# Fitting a helical minibinder to an Algoriphagus M67 metallopeptidase

The target was an M67 family metallopeptidase from Algoriphagus, possibly a single domain of the full protein.

Target sequence: MLCITSSVFHQLLDEVEMVPEESCGFLFGKTENGDTKICEIMPVSNVSPDNKEVRFLIDGKDFMRAEKLADDNNLNLTGIYHTHLINSAYPSETDRVSAFPNFSYLIIAIPNLKYSDMKFWKLNKSNQFEEEAFRILN

Its site centred on a helix bearing G60, K61, F63, M64, R65, E67, K68 and D71, a mix of nonpolar and charged surface. T31, N76 and L77 lay in nearby strands, and F100, N102 and F103 in loops. The binder, 78 residues long, faced this site mainly with its second and third helices.

Starting binder: SEEERQRKLEAARAKVRELLERAKQGEDQLENLVKVMVKFMEARALGPAPDDPVAQDIKALKQESYDVLAAIPEEESQ

Predicted structure:
């Protein structure tokens, strides 16, 4: 079961609302008995060379720094979040082609720069995104 | 199966060694280091015992990857 803490939920909204480009970052958590709790995030710069209003890219150095940060804090690098500036938390084909197996992908829809929806996705064995159910912990 | 899990773990170690060696030789360093990190995540997801010799090798290779990353000049990308 996938969970995010209330602290992470509110921090995500604070990081993404009113930002007129796709923003992104890493999600950190712990897994116990098949349950994953996401309890920390690391916002990073979107370094996409294309139009950042509809694309994002994470610098490889930030990827490596996130893994080291997770190790140093006894957490796991669980996934990546990014925003869509339209009213859709569904992944694009570009999102799918760029995705890694065994990662949770959080897509946060912010139409008019305000939060409307968020969904988690993970690649299945056929390399297609499947939605992951999740809860926000109080 | 446990045999399948162990086979995947050994394959991950072999791939990490290949990618890390290419990065050490200067070949697409950052790209290859990111691929190494992805393999660390795949190996961790297999849930190996902490004292598994293959898992210990992968952990040591992860530390080597951080050292290689530290030697790459900082880029003005932000």
């Amino acid at each position: 079961m996938l969970c995010i803490t209330s602290s992470v939920f509110h921090q995500l909204l604070d990081e993404v609302e009113m930002v007129p480009e796709e923003s992104c970052g890493f999600l950190f958590g712990k897994t116990e008995n098949g349950d994953t709790k996401i309890c920390e995030i690391m916002p990073v710069s979107n370094v996409s060379p294309d139009n950042k209003e509809v694309r994002f890219l994470i610098d490889g150095k930030d990827f490596m720094r996130a893994e080291k940060l997770a190790d140093d804090n006894n957490l796991n690098l669980t996934g990546i979040y990014h925003t869509h500036l339209i009213n859709s938390a569904y992944p694009s084909e570009t999102d799918r082609v760029s995705a890694f197996p065994n990662f949770s992908y959080l897509i946060i829809a912010i139409p008019n720069l305000k939060y409307s929806d968020m969904k988690f996705w993970k690649l299945n064995k056929s390399n297609q995104f499947e939605e992951e159910a999740f809860r926000i912990l109080n | 199966s446990e045999e399948e899990r162990q086979r995947k773990l050994e394959a991950a170690r072999a791939k990490v060694r290949e990618l890390l060696e290419r990065a050490k030789q200067g070949e697409d360093q950052l790209e290859n280091l990111v691929k190494v990190m992805v393999k660390f995540m795949e190996a961790r997801a297999l849930g190996p015992a902490p004292d598994d010799p293959v898992a210990q090798d992968i952990k040591a290779l992860k530390q080597e990857s951080y050292d290689v990353l530290a030697a790459i000049p900082e880029e003005e990308s932000q």

All structures and outcomes here were computed, and none was verified by measurement. Each step made substitutions in the best binder so far, the incumbent, and was judged against it.

## The surface around target E67 and D71

The first step combined R44→N and E74→R. Binder R44 had formed a salt bridge with target E67 and a hydrogen bond with N76, while binder E74 only grazed target K61 and R65. With these substitutions, the predicted hold on the target loosened sharply, and no reliable binding arrangement emerged. Asparagine probably could not reach E67, and the new arginine may have been repelled by K61 and R65.

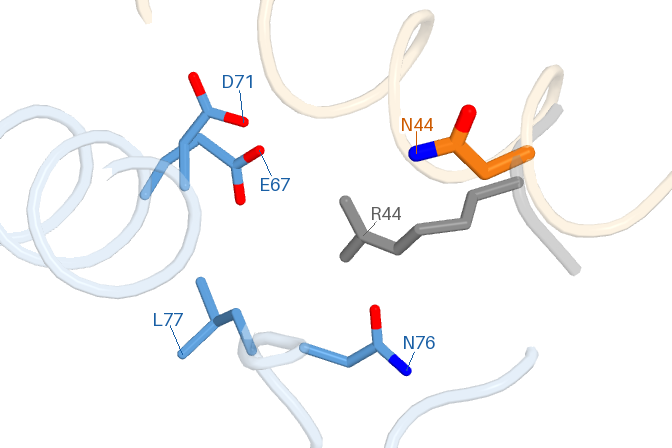
R44→N beside target E67, D71, N76 and L77, with the old side chain gray, the new one orange and target residues blue. Here and below, any dashes link polar atoms that lie close in one sampled model; the text follows the consensus of the predictions, so the two can differ.

Next came L30→F, M41→P and K62→R. Binder L30 had rested on target G60 and K61, binder M41 on target L77 and F103, and binder K62 had paired with target E67 and D71. The model said the trio greatly weakened the interface, and it could not place the binder with confidence. Proline was the obvious suspect because it disrupts helical hydrogen bonding, though the step did not isolate it.

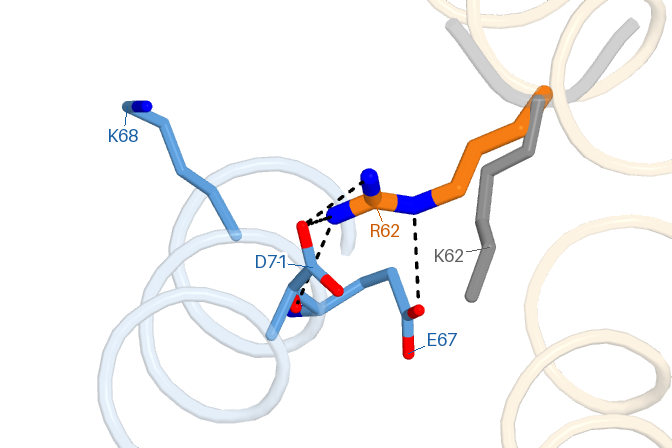
K62→R with target E67, K68 and D71.

Step 3 paired M41→R with Y66→Q. Binder M41 had lain against target L77 and F103, while binder Y66 had covered target M64 and K68 and hydrogen-bonded to D71. The predicted interaction gained strength, and this variant became the incumbent. Binder R41 lay against target F63 and F103, formed a salt bridge with E67 and bonded to the backbone of L77 and N102. Binder Q66 bonded to the backbone of target M64. Binder R44 lost its bridge to E67 and binder L33 left M64, while binder V34 and V38 gained target M64 and F63, respectively. Arginine plausibly suited a spot offering both aromatic surface and polar partners, but the credit could not be divided.

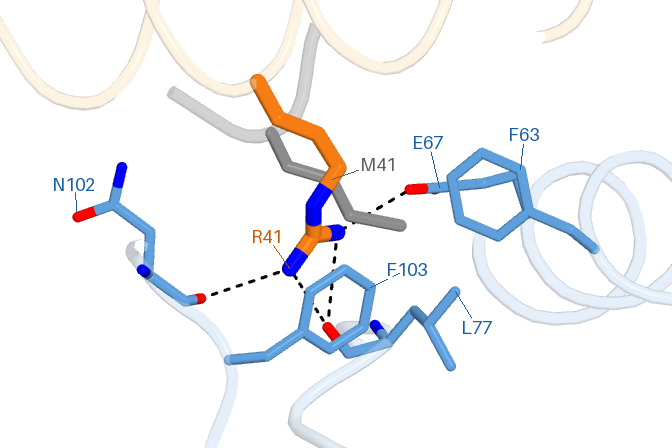
M41→R among target F63, E67, L77, N102 and F103.

## Along the target helix and its neighbouring loop

L30→R and Q66→S replaced the binder leucine over target G60 and K61 and the glutamine bonded to the backbone of target M64. The computed affinity moved steeply downward, and the binder's position became uncertain. Arginine may have been unwelcome beside the positive K61, and serine was probably too short to keep the bond.

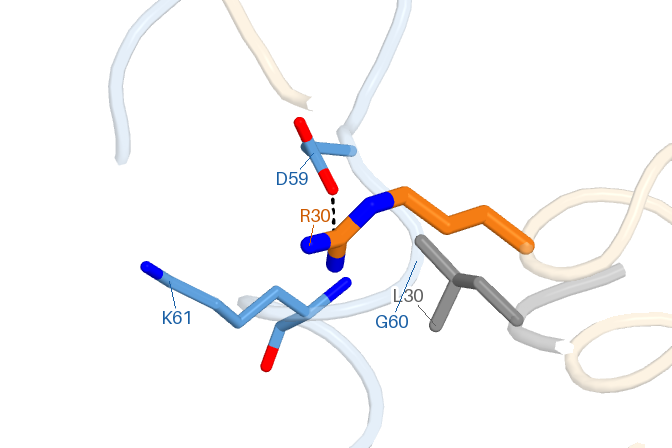
L30→R near target D59, G60 and K61.

Step 5 made M37→R and R41→Y. Binder M37 had spanned target F63, M64 and E67, next to the salt bridge and backbone bonds of binder R41. As far as predicted binding went, the pair was highly detrimental, leaving no dependable complex. Moving the positive charge one turn along the helix may have buried it against F63 and M64, and tyrosine may have been too bulky at 41.

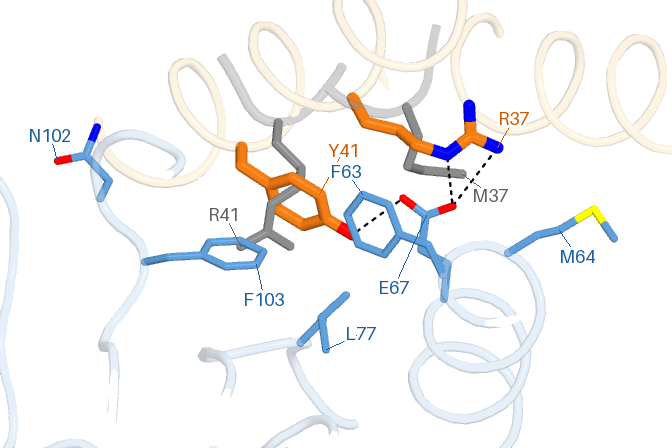
R41→Y and M37→R with target F63, M64, E67, L77, N102 and F103.

R41→K and Q66→D altered the binder's links to target E67 and to the backbone of L77, N102 and M64. Relative to the incumbent, they seemed to strongly disfavor the modelled complex, whose geometry was left unresolved. Lysine kept the charge but lacked arginine's flat, branched hydrogen-bonding tip. Aspartate could not donate glutamine's bond and added a negative charge near target E67 and D71. Either could have been responsible.

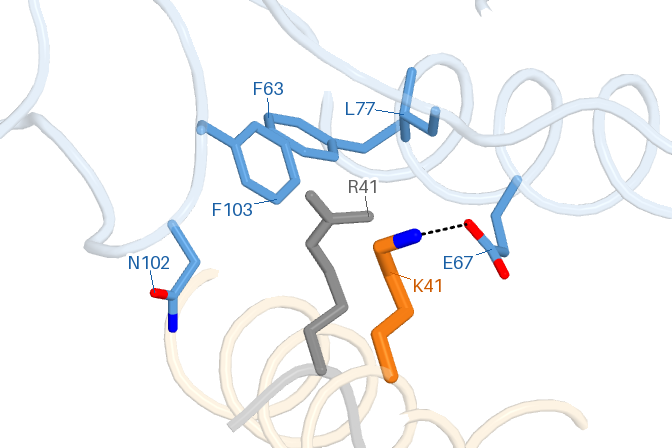
R41→K with target F63, E67, L77, N102 and F103.

Step 7 introduced M37→F and S77→G. Binder M37 had touched target F63, M64 and E67, and binder S77, in the tail, had leaned on target K61. The hold on the target was predicted to loosen greatly, with no trustworthy placement. A rigid six-membered ring may not have fitted where methionine could bend, and glycine may have made the tail more mobile.

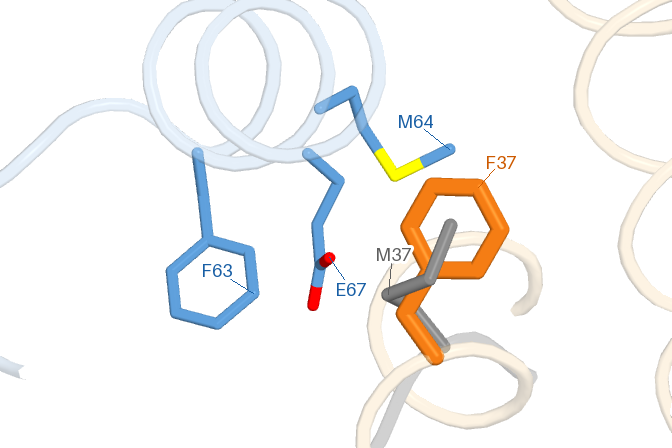
M37→F against target F63, M64 and E67.

E42→A and K62→E followed. Binder E42 had only brushed target N102, whereas binder K62 held a salt bridge to target D71. The model said the pair severely weakened the interface, and it settled on no arrangement. The charge reversal was the likelier cause, since it set one acid opposite another.

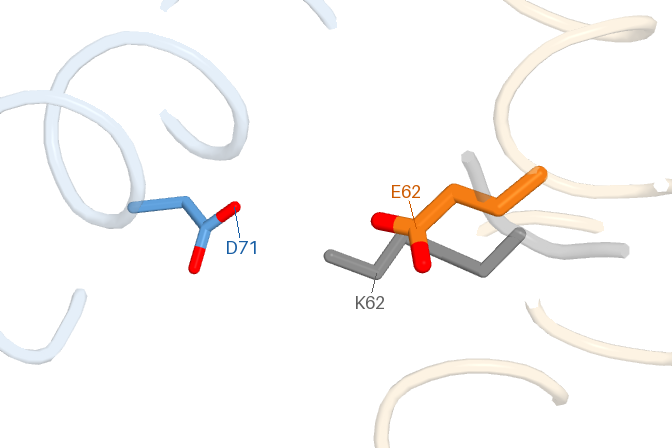
K62→E opposite target D71.

## The face around target M64

Step 9 made V34→I, L69→F and I72→L. Binder V34 had contacted target G60, F63 and M64, binder L69 only M64, and binder I72 nothing consistently. The interaction was computed to gain strength, and all three substitutions were carried forward. Binder I34 kept valine's partners, binder F69 spread across target K61, M64 and R65, and binder L72 stayed clear of the target. Binder L33 regained M64 and binder R44 bonded to target N76, although binder V38 left F63 and binder R41 traded its bond to N102 for simple contact. The larger side chains probably enclosed M64 more fully, with the ring also covering the nonpolar stems of K61 and R65.

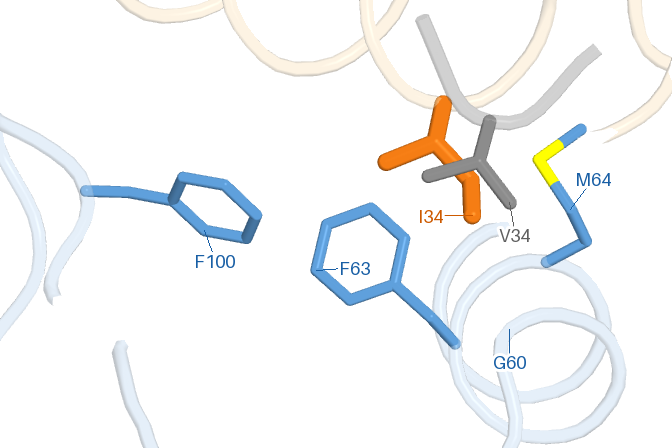
V34→I with target G60, F63, M64 and F100.

V16→A and Q66→Y came next. Binder V16, in the first helix, had no lasting target contact, while binder Q66 bonded to the backbone of target M64 and touched K68. The predicted affinity moved upward, making this the incumbent. Binder A16 stayed off the interface. The restored Y66 lay along target E67, K68 and D71, bonding to D71 and the backbone of E67. Binder Q63 also bonded to D71, and binder I34 and V38 reached target F100 and P101, respectively, while binder M37 lost F63 and binder R41 lost N102. Tyrosine's broad ring and hydroxyl offered a likely explanation, suggesting that step 3 had owed more to arginine than to glutamine. An indirect effect of A16 remained possible.

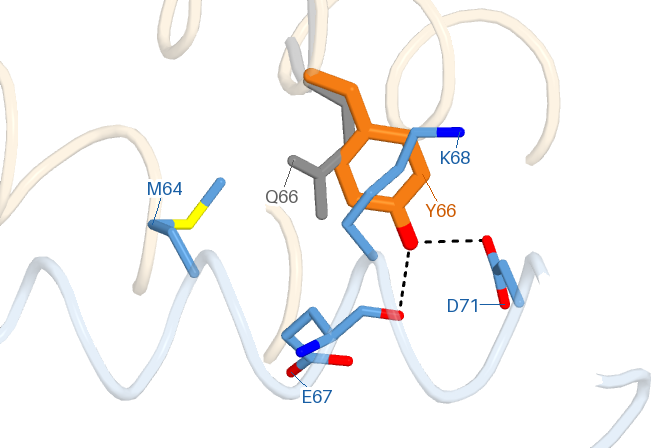
Q66→Y with target M64, E67, K68 and D71.

## From target F103 across to K68

Step 11 combined I34→V, R41→L and Y66→S. Binder I34 had touched target G60, F63, M64 and F100, binder R41 had engaged target E67 and F103, and binder Y66 had covered target E67, K68 and D71. For predicted binding, the set was very damaging, and no convincing complex remained. Valine had served at 34 before, so losing the polar group at 41 and the ring at 66 seemed more important.

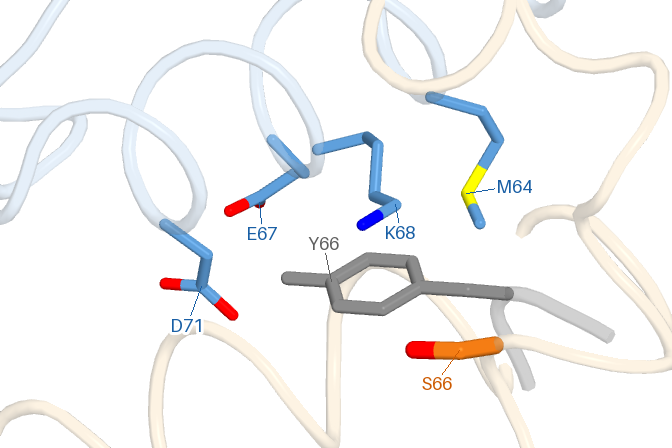
Y66→S, laid onto the earlier design's pose, with target M64, E67, K68 and D71.

M37→H and R41→H replaced the binder methionine touching target M64 and E67 and the arginine engaging E67 and F103. Relative to the incumbent, they seemed to favor complex formation in the model, and both were kept. Binder H37 contacted target F63, M64 and E67, while binder H41 hydrogen-bonded to E67 and lay against L77 and F103. Binder A45 gained target N102, though binder V38 left P101 and binder R44 lost its bond to N76. A salt bridge at 41 was therefore dispensable. Histidine's compact, polar ring may have suited this border between acidic and nonpolar surface better than the larger rings tried earlier.

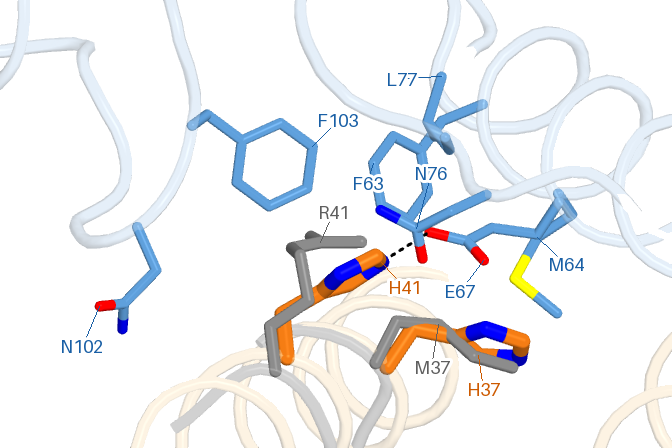
R41→H and M37→H with target F63, M64, E67, N76, L77, N102 and F103.

## The target helix from G60 to R65

Step 13 made F69→E and E74→N. Binder F69 had covered target K61, M64 and R65, and binder E74 had made a backbone hydrogen bond with K61. The modelled hold loosened greatly. Binder E69 touched only M64, forming no salt bridge with either basic neighbour, and binder N74 made no steady contact. Binder H37 lost F63 and binder Q63 lost D71, though binder R44 recovered its bond to N76. This patch apparently valued nonpolar cover over an opposite charge at 69, although the change at 74 may have contributed.

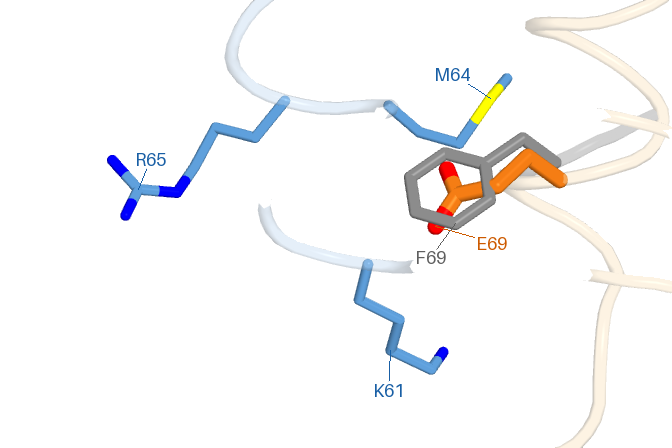
F69→E with target K61, M64 and R65.

L30→A and Q63→R removed the binder leucine over target G60 and K61 and the glutamine bonded to target D71. The model said the interface weakened substantially. Neither new residue held a contact, and binder F69 slipped off target R65, while binder R44 again bonded to N76. Alanine was probably too short to reach G60, which has no side chain, and arginine did not pair with D71 despite its charge.

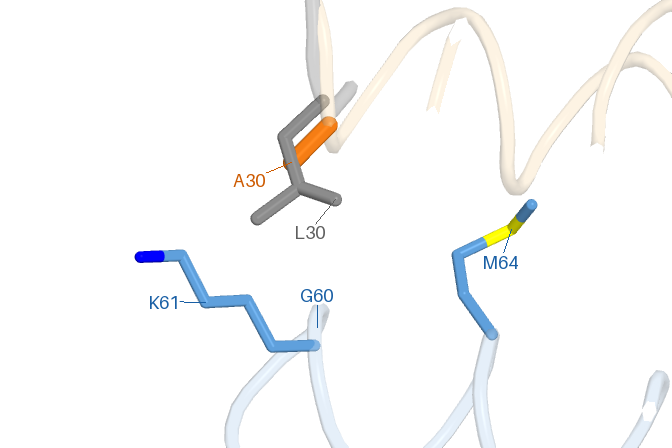
L30→A with target G60, K61 and M64.

In step 15, L33→I and E75→Y changed a binder residue touching target M64 and another that skimmed target K61. The predicted interaction kept about the strength of the incumbent, which stayed in place. Binder I33 still touched M64, and binder Y75 remained marginal, consistent with a conservative swap and a peripheral one.

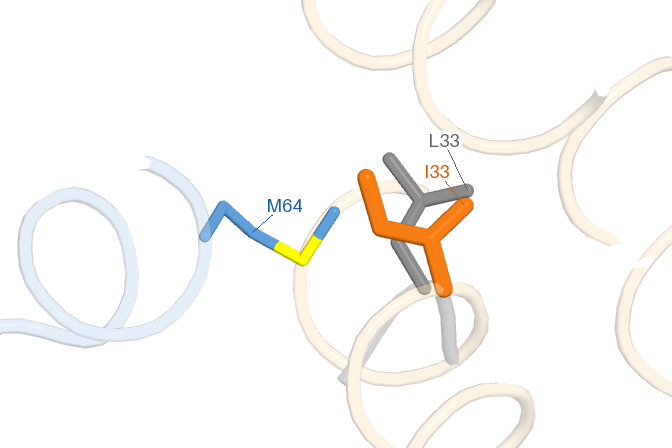
L33→I beside target M64.

I34→F and F69→V altered the binder's cover of target G60, F63, M64 and F100 on one side, and K61, M64 and R65 on the other. The computed affinity fell a long way, and the binder could not be reliably positioned. Phenylalanine may have overfilled the space at 34, while valine probably covered too little at 69.

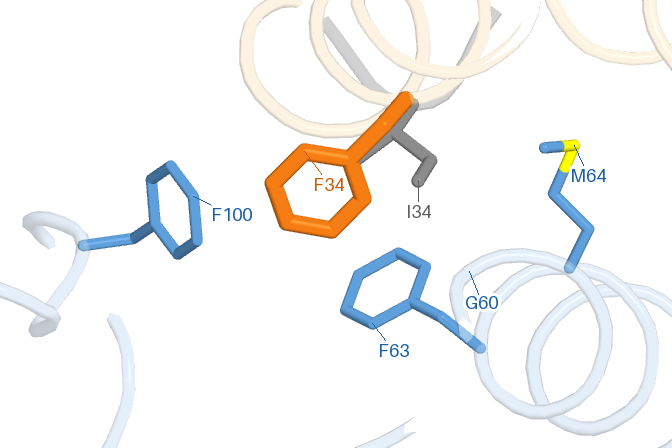
I34→F with target G60, F63, M64 and F100.

## The interface as a whole

The best design overall came from step 12. It was predicted to bind far better than the start, with a confidently modelled interface, and carried V16→A, V34→I, M37→H, M41→H, L69→F and I72→L.

Final binder: SEEERQRKLEAARAKARELLERAKQGEDQLENLIKVHVKFHEARALGPAPDDPVAQDIKALKQESYDVFAALPEEESQ

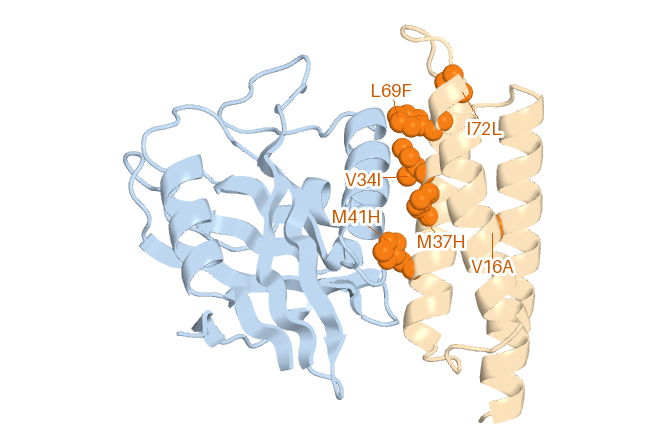
The final complex, with the target pale blue, the binder pale orange and side chains that differ from the start as orange spheres.

The predictions favored a nonpolar collar around target G60, K61 and M64: leucine at binder position 30, leucine or isoleucine at 33, isoleucine at 34 and phenylalanine at 69, with binder V38 meeting target F100. Where target E67 met F63, L77 and F103, they favored histidines at binder 37 and 41, with arginine also workable at 41. Target D71 was best served by binder K62, Q63 and Y66, with binder R44 near target N76 at the edge.

The predictions disfavored variants that put proline in the second helix, placed acids at binder 62, 66 or 69, set large aromatics at 30, 34, 37 or 41, or cut 30, 66 or 69 down to small side chains. Because substitutions always came in groups, these preferences were inferred from combinations. Overall, close fit and well-placed hydrogen bonds appeared to matter more than added charge.